The target is a metal-binding protein from Leptospira, possibly a single domain of it.

Target sequence: MNLISLFQRRKEGQIQNVESVSADWEEAIFICSKCAMKISGETNGRRTRLKSELKDALRLEGILGVKVLEVSCLDVCERNRIAIGSSINSKLSKNILLSPPGISGKKLLPIIFPDRFKS

Starting nanobody (VHH) binder, numbered sequentially along the chain: EVQLVESGGGVVQPGGSLRLSCAASGFTLSKFPMSWVRQAPGKGPEWVSSIFGTGSFAMYADSVKGRFTISRDNSKNTLYLQMNSLRPEDTALYYCAKDRFRRNRFERSSQGTLVTVSS

In silico complex, binder last:
Amino acid sequence: MNLISLFQRRKEGQIQNVESVSADWEEAIFICSKCAMKISGETNGRRTRLKSELKDALRLEGILGVKVLEVSCLDVCERNRIAIGSSINSKLSKNILLSPPGISGKKLLPIIFPDRFKS
Amino acid sequence: EVQLVESGGGVVQPGGSLRLSCAASGFTLSKFPMSWVRQAPGKGPEWVSSIFGTGSFAMYADSVKGRFTISRDNSKNTLYLQMNSLRPEDTALYYCAKDRFRRNRFERSSQGTLVTVSS
Repeated sequence: MNLISLFQRRKEGQIQNVESVSADWEEAIFICSKCAMKISGETNGRRTRLKSELKDALRLEGILGVKVLEVSCLDVCERNRIAIGSSINSKLSKNILLSPPGISGKKLLPIIFPDRFKS
Repeated sequence: EVQLVESGGGVVQPGGSLRLSCAASGFTLSKFPMSWVRQAPGKGPEWVSSIFGTGSFAMYADSVKGRFTISRDNSKNTLYLQMNSLRPEDTALYYCAKDRFRRNRFERSSQGTLVTVSS
């Protein structure tokens, strides 16, 4: 074992640093994929219908900085409903929305952004 | 140059009406959700109303719901606030802003228009 090999071994044993990078989004909408998988027509097995609906509605309304994400579970399950969380309302309202099947993103988006927004 | 110019403020008796206008130049109003914000003397900013980029949905503070109507005419690149049944507590400087629906919610770039409701 030479000095170069020993030095490399010590370097490789160090714990990696946690780094940060800037993101172009600040808020998120979370869709429960397990809820959607239980309802006919609400998923194609890989992607929820609501993800596409909300992304299209956000684009059409000019609402920037909002990410639509699918998560496996939001710890709220109701028959024939799709749980939706939001970072926009989570701190103050602590609400999980229970979406009916078939709702359009255009109808759902105003419910995610309630009248009582305060900056 | 990006500009928002408010007009239509003035002095009105309680129970009266005013229509505020916000003319945008240098950007396309329909690409952004817009809000009216007011600031009463000696107080912080208070959200009044918002409208989505297409005009498909509007939101109101509880204190003005049923009395105020936000609208937009995207062909004139102009935002409106119809204020009916005015009360002394509606006295404030009113300004329009792009609504970011996130941290630093309102992007203010305007002077505002003063509304005074008094006998």

The structures and binding effects described here, however plausible, are computed predictions rather than measurements.

When Gly53→Ala + Phe57→Tyr is introduced into the starting binder, predicted binding improves. Ala53 keeps the backbone hydrogen bonds that glycine makes to target Glu61 and adds a methyl group that rests against that residue. Tyr57 lies on target Pro110 as the phenylalanine does, while binder Arg105 loses its packing with target Phe117. The snugger fit at Glu61 may explain the gain, but this design cannot separate the two mutations. Both are carried forward into the parent sequence, the best design so far.

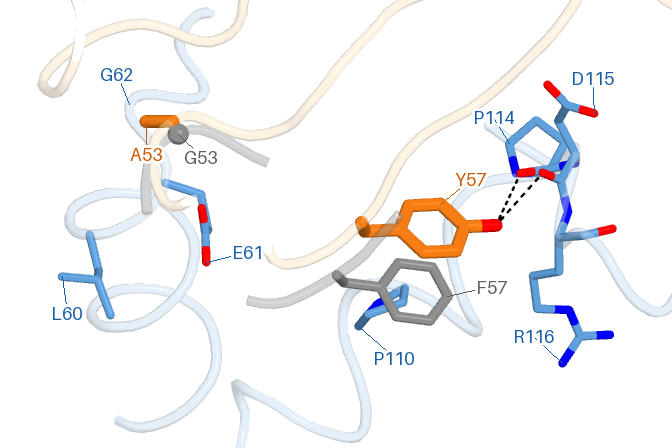
Gly53→Ala + Phe57→Tyr, with old side chains in gray, new ones in orange and target residues, including Glu61 and Pro110, in blue. Throughout, dashed lines are the polar contacts of just the one model drawn; some don't hold up in repeat predictions, and the text doesn't count them.

For Phe52→Arg + Arg100→Phe, the verdict is a large loss in predicted binding. In the parent sequence, Phe52 nestles among target Glu61, Ile63, Leu109 and Pro110, whereas Arg100 only grazes target Leu64. The mutant cannot be placed reliably on the target. Putting a charge into the mostly nonpolar site of Phe52 is the likelier cause, although neither mutation is tested alone.

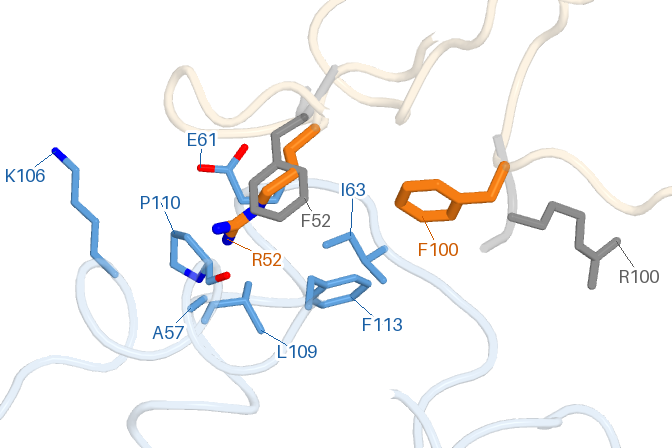
Phe52→Arg + Arg100→Phe, laid onto the parent's pose, with target Glu61, Ile63, Leu109, Pro110 and Phe113.

Relative to the parent sequence, Ser56→Lys is predicted to strongly disfavor complex formation. Ser56 hydrogen-bonds to target Glu61, and with lysine no dependable binding mode emerges. A positive charge might seem a good match for glutamate, but this spot appears to need the short reach of a hydroxyl.

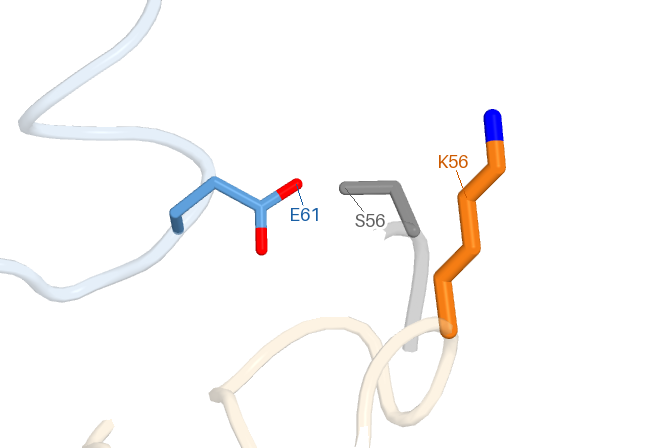
Ser56→Lys beside target Glu61.

Introducing Pro33→Met improves modelled binding. Pro33 sits against target Gly62 but has no amide hydrogen to donate. Met33 forms a backbone-to-backbone hydrogen bond with Gly62 and lays its side chain on target Ile63. The binder also shifts, bringing its Phe32 onto target Leu64 and letting its Arg100 form a hydrogen bond to the backbone of target Asp24 and a salt bridge with target Glu26. Both the local contacts and the new seating probably contribute, and Met33 joins the parent sequence.

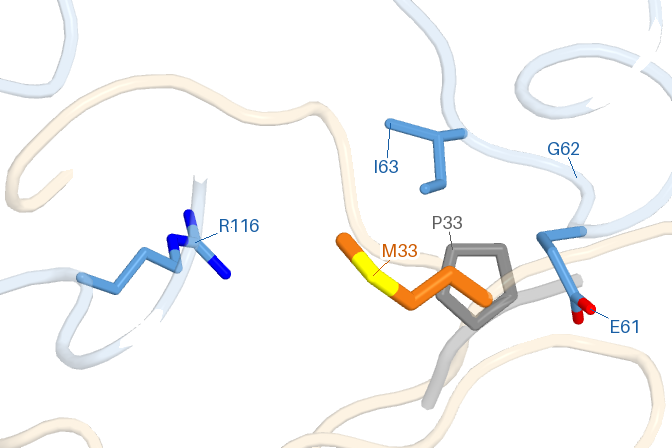
Pro33→Met with target Glu61, Gly62, Ile63 and Arg116.

Phe32→Pro + Phe101→Leu comes out as a predicted loss. Pro32 gives up the contact with target Leu64 and merely brushes Glu61 and Gly62. Phe101 reaches target Glu27, Val66, Ile88, Phe113 and Arg116, but the smaller leucine meets only Glu26. Both mutations remove nonpolar packing, so either could be responsible.

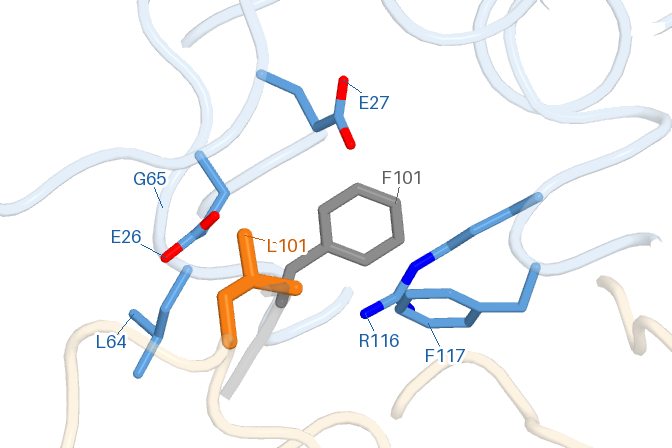
Phe101→Leu, with the old binder laid onto the new pose, near target Glu26, Glu27, Leu64 and Arg116.

Compared with the parent sequence, Tyr57→Phe seems to leave predicted complex formation unaffected. Either ring covers target Pro110, and phenylalanine also touches target Lys118. The hydroxyl thus looks dispensable here, which hints that Ala53 mattered more in the earlier pair, although the pose has since moved. The parent sequence keeps Tyr57.

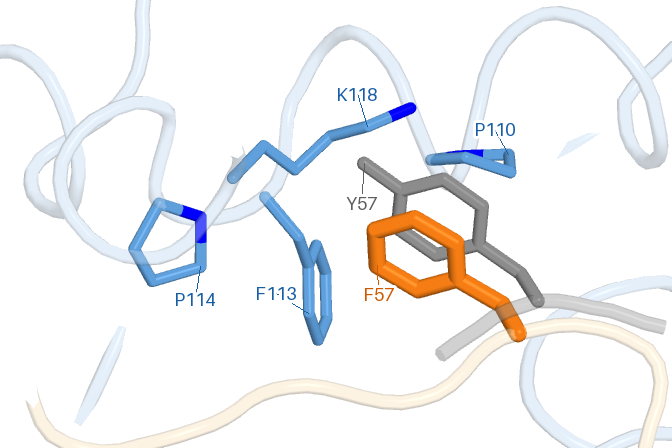
Tyr57→Phe with target Pro110, Phe113, Pro114 and Lys118.

With Asn104→Arg in place, computed binding is essentially unchanged. Asn104 has only a glancing contact with target Phe117, and arginine finds no lasting partner, as would be expected at the rim of an interface. Binder Met59 picks up a contact with target Phe113 without evident benefit, and the mutation is not kept.

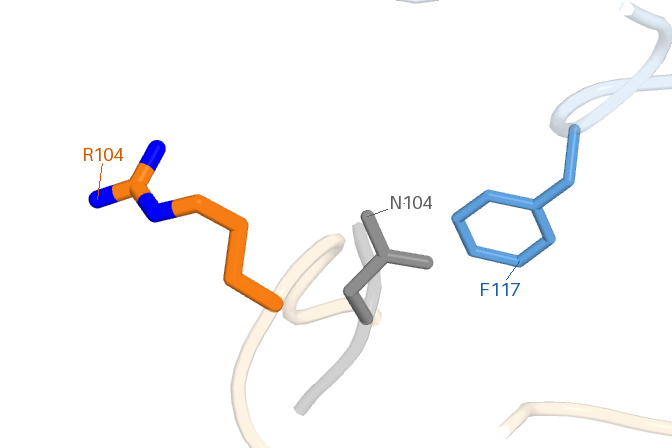
Asn104→Arg near target Phe117.

The predicted verdict on Phe106→Arg is neutral. Phe106 leans on target Arg116 and Phe117, whereas arginine has no consistent hold on the target. Binder Phe101 also loses touch with target Ile88. These contacts apparently add little, and the parent sequence stays as it is.

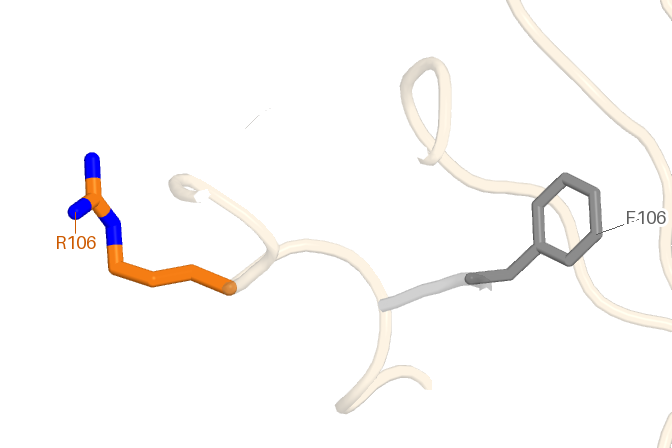
Phe106→Arg, with the old binder laid onto the new pose and no target residue close enough to be drawn.

Against the parent sequence, Phe101→Tyr is predicted neither to favor nor to disfavor the complex. Tyrosine retains the packing with target Glu27, Ile88 and Phe113 but not with Val66 or Arg116, and binder Met59 gains a contact with Phe113. The site seems to accept either aromatic ring without rewarding the hydroxyl, so Phe101 remains.

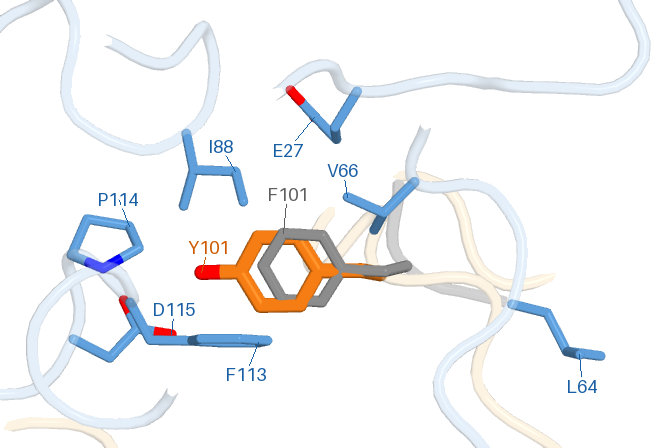
Tyr101 in place of Phe101, with target Glu27, Val66, Ile88 and Phe113.

When Phe52→His + Asn104→Glu is introduced, predicted binding is greatly weakened. The parent's Phe52 is surrounded by target Glu61, Ile63, Leu109 and Phe113, while its Asn104 hardly reaches target Phe117. The mutant yields no trustworthy model of the complex. A smaller, polar ring is plausibly a poor fit for that hydrophobic patch, which would agree with the design containing Arg52. A penalty from the new negative charge at 104 cannot be excluded.

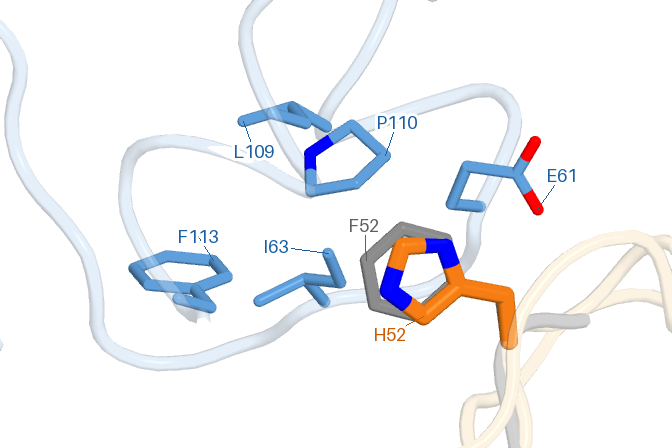
Phe52→His, laid onto the parent's pose, with target Glu61, Ile63, Leu109, Pro110 and Phe113.

Arg100→Gly + Phe101→Leu is computed to be neutral. Gly100 gives up the arginine's contacts with target Asp24, Glu26 and Leu64, and Leu101 holds only target Phe113. The binder repositions, its Met59 meeting Phe113 and its Asp99 losing a salt bridge to target Arg116. The contacts do not explain why so much can be lost at no apparent cost. Neither mutation is adopted.

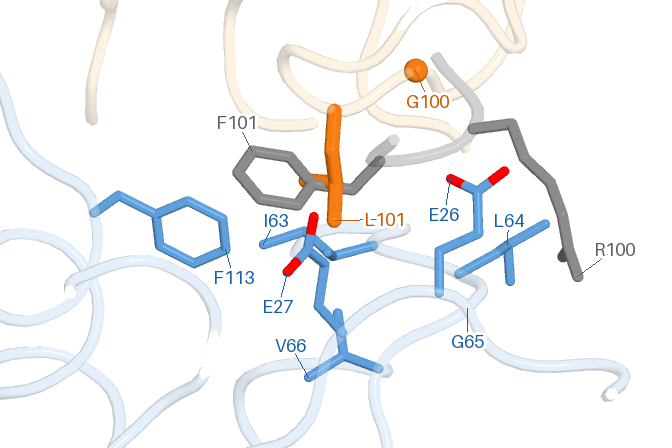
Arg100→Gly + Phe101→Leu with target Glu26, Glu27, Leu64, Val66 and Phe113.

Relative to the parent sequence, Arg102→Gly is predicted to favor complex formation. Arg102 packs against target Glu26 and forms a salt bridge with it, while glycine scarcely reaches it. The salt bridges from binder Asp99 and Arg100 disappear too. In exchange, binder Arg100 and Phe101 close in on target Gly65, and Phe101 trades target Ile88 for Ile63. The flexibility of glycine may let the loop settle along this stretch of the target, outweighing ion pairs that are often worth little near solvent. Gly102 enters the parent sequence.

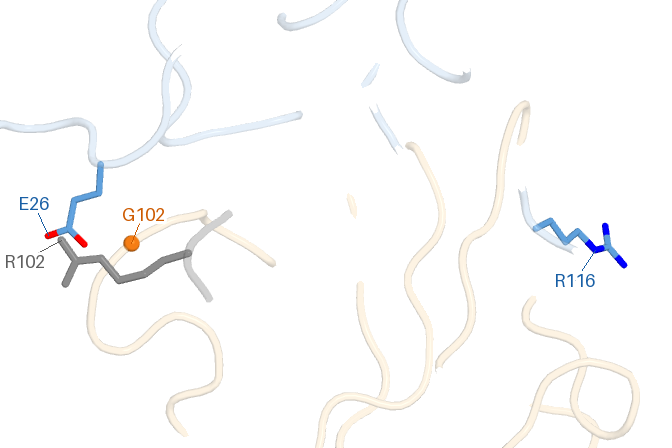
Arg102→Gly with target Glu26 and Arg116.

Putting Met33→Ser into this parent sequence weakens modelled binding. Serine still bonds to the backbone of target Gly62 and touches Ile63, and it adds a backbone bond to Glu61. Binder Arg100 even regains its salt bridge with target Glu26. However, binder Arg100 and Phe101 both come off target Gly65, and Phe101 loses a backbone hydrogen bond to target Leu64. The longer, nonpolar methionine may help seat this neighboring loop.

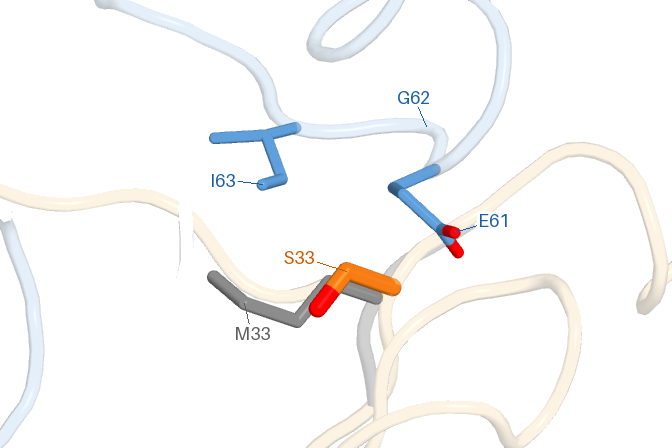
Met33→Ser with target Glu61, Gly62 and Ile63.

For Phe101→Asp, the computed verdict is a large loss. Phe101 lies against target Glu27, Ile63, Gly65, Val66 and Phe113 and pairs with the backbone of Leu64. Of these contacts, aspartate keeps only Glu27 and Gly65, and it brings a negative charge close to target Glu26 and Glu27. New salt bridges, from Asp101 to target Arg116 and from binder Arg103 to Glu27, apparently cannot offset the repulsion and the lost hydrophobic packing.

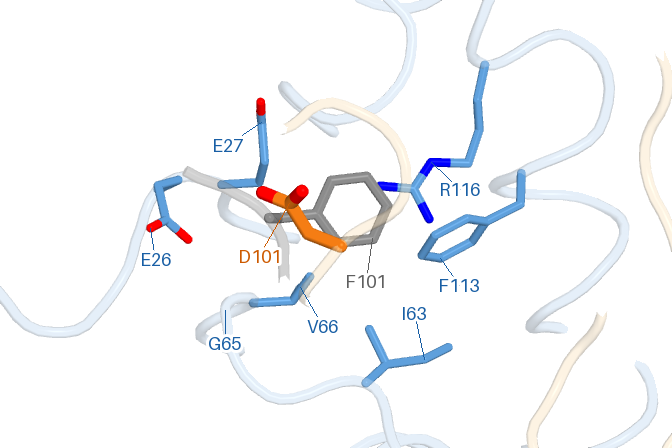
Phe101→Asp with target Glu26, Glu27, Ile63, Val66, Phe113 and Arg116.

Compared with the parent sequence, Phe32→His + Phe101→His is expected to disfavor the complex. His32 leaves target Leu64 and only skims Glu61 and Gly62. His101 still meets target Glu27, Val66 and Phe113, but loses Ile63, Gly65 and the backbone bond to Leu64, and binder Arg100 also parts from Gly65. Polar rings seem less suited to this largely nonpolar stretch, though the cost cannot be assigned to either one.

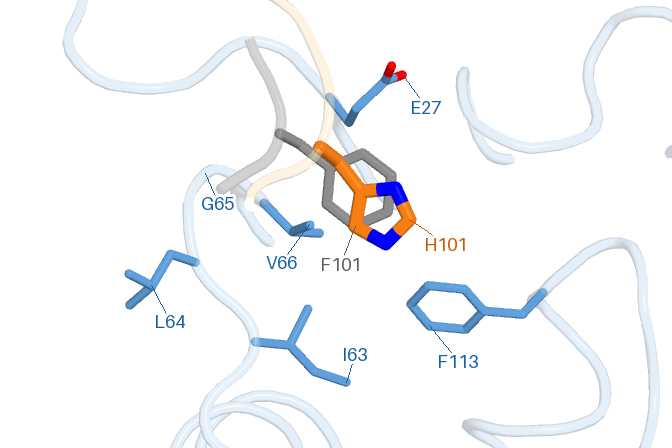
Phe101→His with target Glu27, Ile63, Leu64, Gly65, Val66 and Phe113.

When Ser56→His is introduced, predicted binding weakens sharply. The hydrogen bond to target Glu61 is gone, and histidine makes no stable contact in its place. The binder slides, with its Phe52 meeting target Phe117 and its Met59 meeting target Arg116 and Lys118. Meanwhile binder Met33 loses target Ile63, Phe52 loses target Leu109, and Ala53 loses a hydrogen bond to Glu61. As with lysine, a larger residue at 56 appears to upset the fit around Glu61.

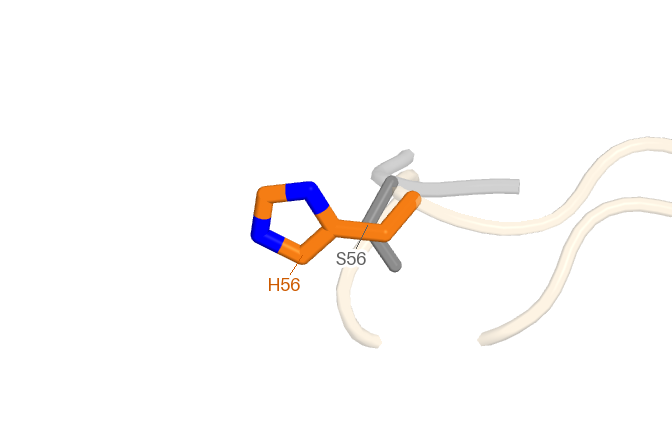
Ser56→His, with the old binder laid onto the new pose and no target residue near enough to be shown.

Ala53→Asn registers as a large predicted loss. Ala53 presses against target Glu61 and hydrogen-bonds to it through the backbone, whereas the asparagine design has no convincing placement on the target. Since glycine and alanine both support those bonds, the likely problem is a lack of room for a larger, polar side chain.

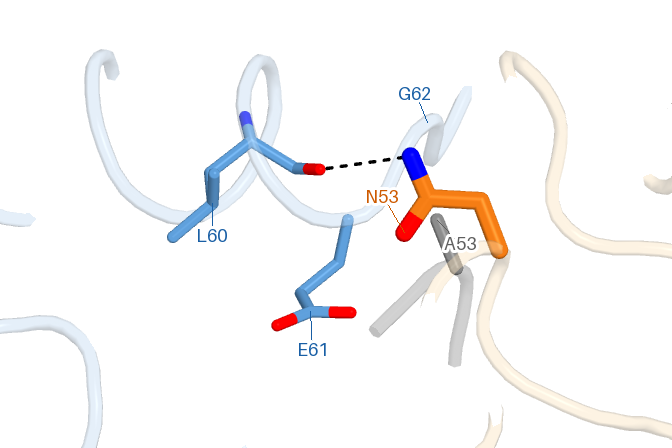
Ala53→Asn with target Leu60, Glu61 and Gly62.

Relative to the parent sequence, Arg100→Gly is predicted to disfavor complex formation. Arg100 hydrogen-bonds to the backbone of target Asp24 and runs along Leu64 and Gly65, while glycine keeps just a faint contact with Leu64. New backbone bonds join binder Met33 to target Glu61 and binder Phe101 to target Glu26, but binder Arg103 loses its own backbone bond to Glu26. The same mutation is neutral alongside Leu101 when Arg102 is present, so the value of Arg100 probably depends on the rest of the loop.

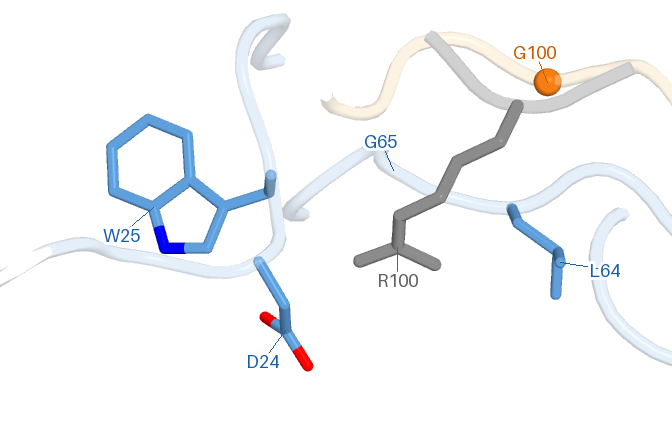
Arg100→Gly with target Asp24, Trp25, Leu64 and Gly65.

The best design overall carries Pro33→Met + Gly53→Ala + Phe57→Tyr + Arg102→Gly. It is predicted to bind far better than the starting nanobody, and its interface is modelled with confidence.

Final sequence: EVQLVESGGGVVQPGGSLRLSCAASGFTLSKFMMSWVRQAPGKGPEWVSSIFATGSYAMYADSVKGRFTISRDNSKNTLYLQMNSLRPEDTALYYCAKDRFGRNRFERSSQGTLVTVSS

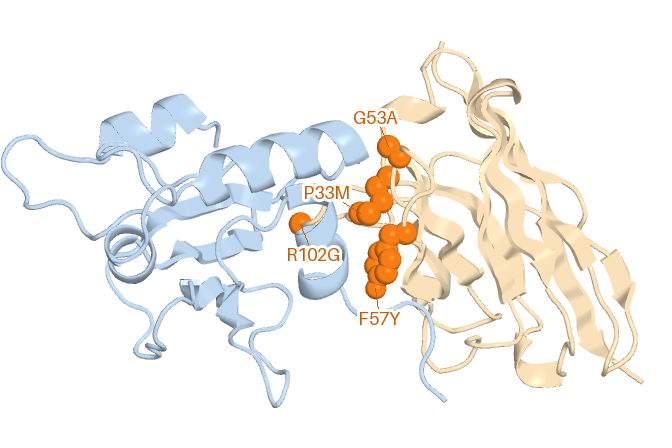
The whole final complex, with the target in pale blue, the binder in pale orange and the side chains that differ from the start as orange spheres.

The predictions favor a binder that fits closely along the target from Leu60 to Val66. Target Glu61 is held by hydrogen bonds from binder Ala53, Thr54 and Ser56, with a very small side chain preferred at 53 and a short hydroxyl at 56. Binder Met33 supplies a backbone bond to target Gly62 and nonpolar contact with Ile63. Phenylalanine is favored at binder position 52, against target Ile63, Leu109 and Phe113, and at 32, against target Leu64, although both are tested only in paired mutations. At binder position 57, either tyrosine or phenylalanine serves over target Pro110.

Binder position 101 does well with a large hydrophobic ring near target Val66 and Phe113, with tyrosine matching phenylalanine and leucine tolerated in one pairing. Beside it, the predictions favor glycine at 102 and, once that is present, arginine at 100, while Arg103 pairs with target Glu26. Binder positions 104 and 106 accept arginine with little effect. The changes to avoid are bulk at 53 or 56, charged or polar replacements for Phe52, a negative charge at 101, and salt bridges gained at the expense of nonpolar packing and backbone hydrogen bonds.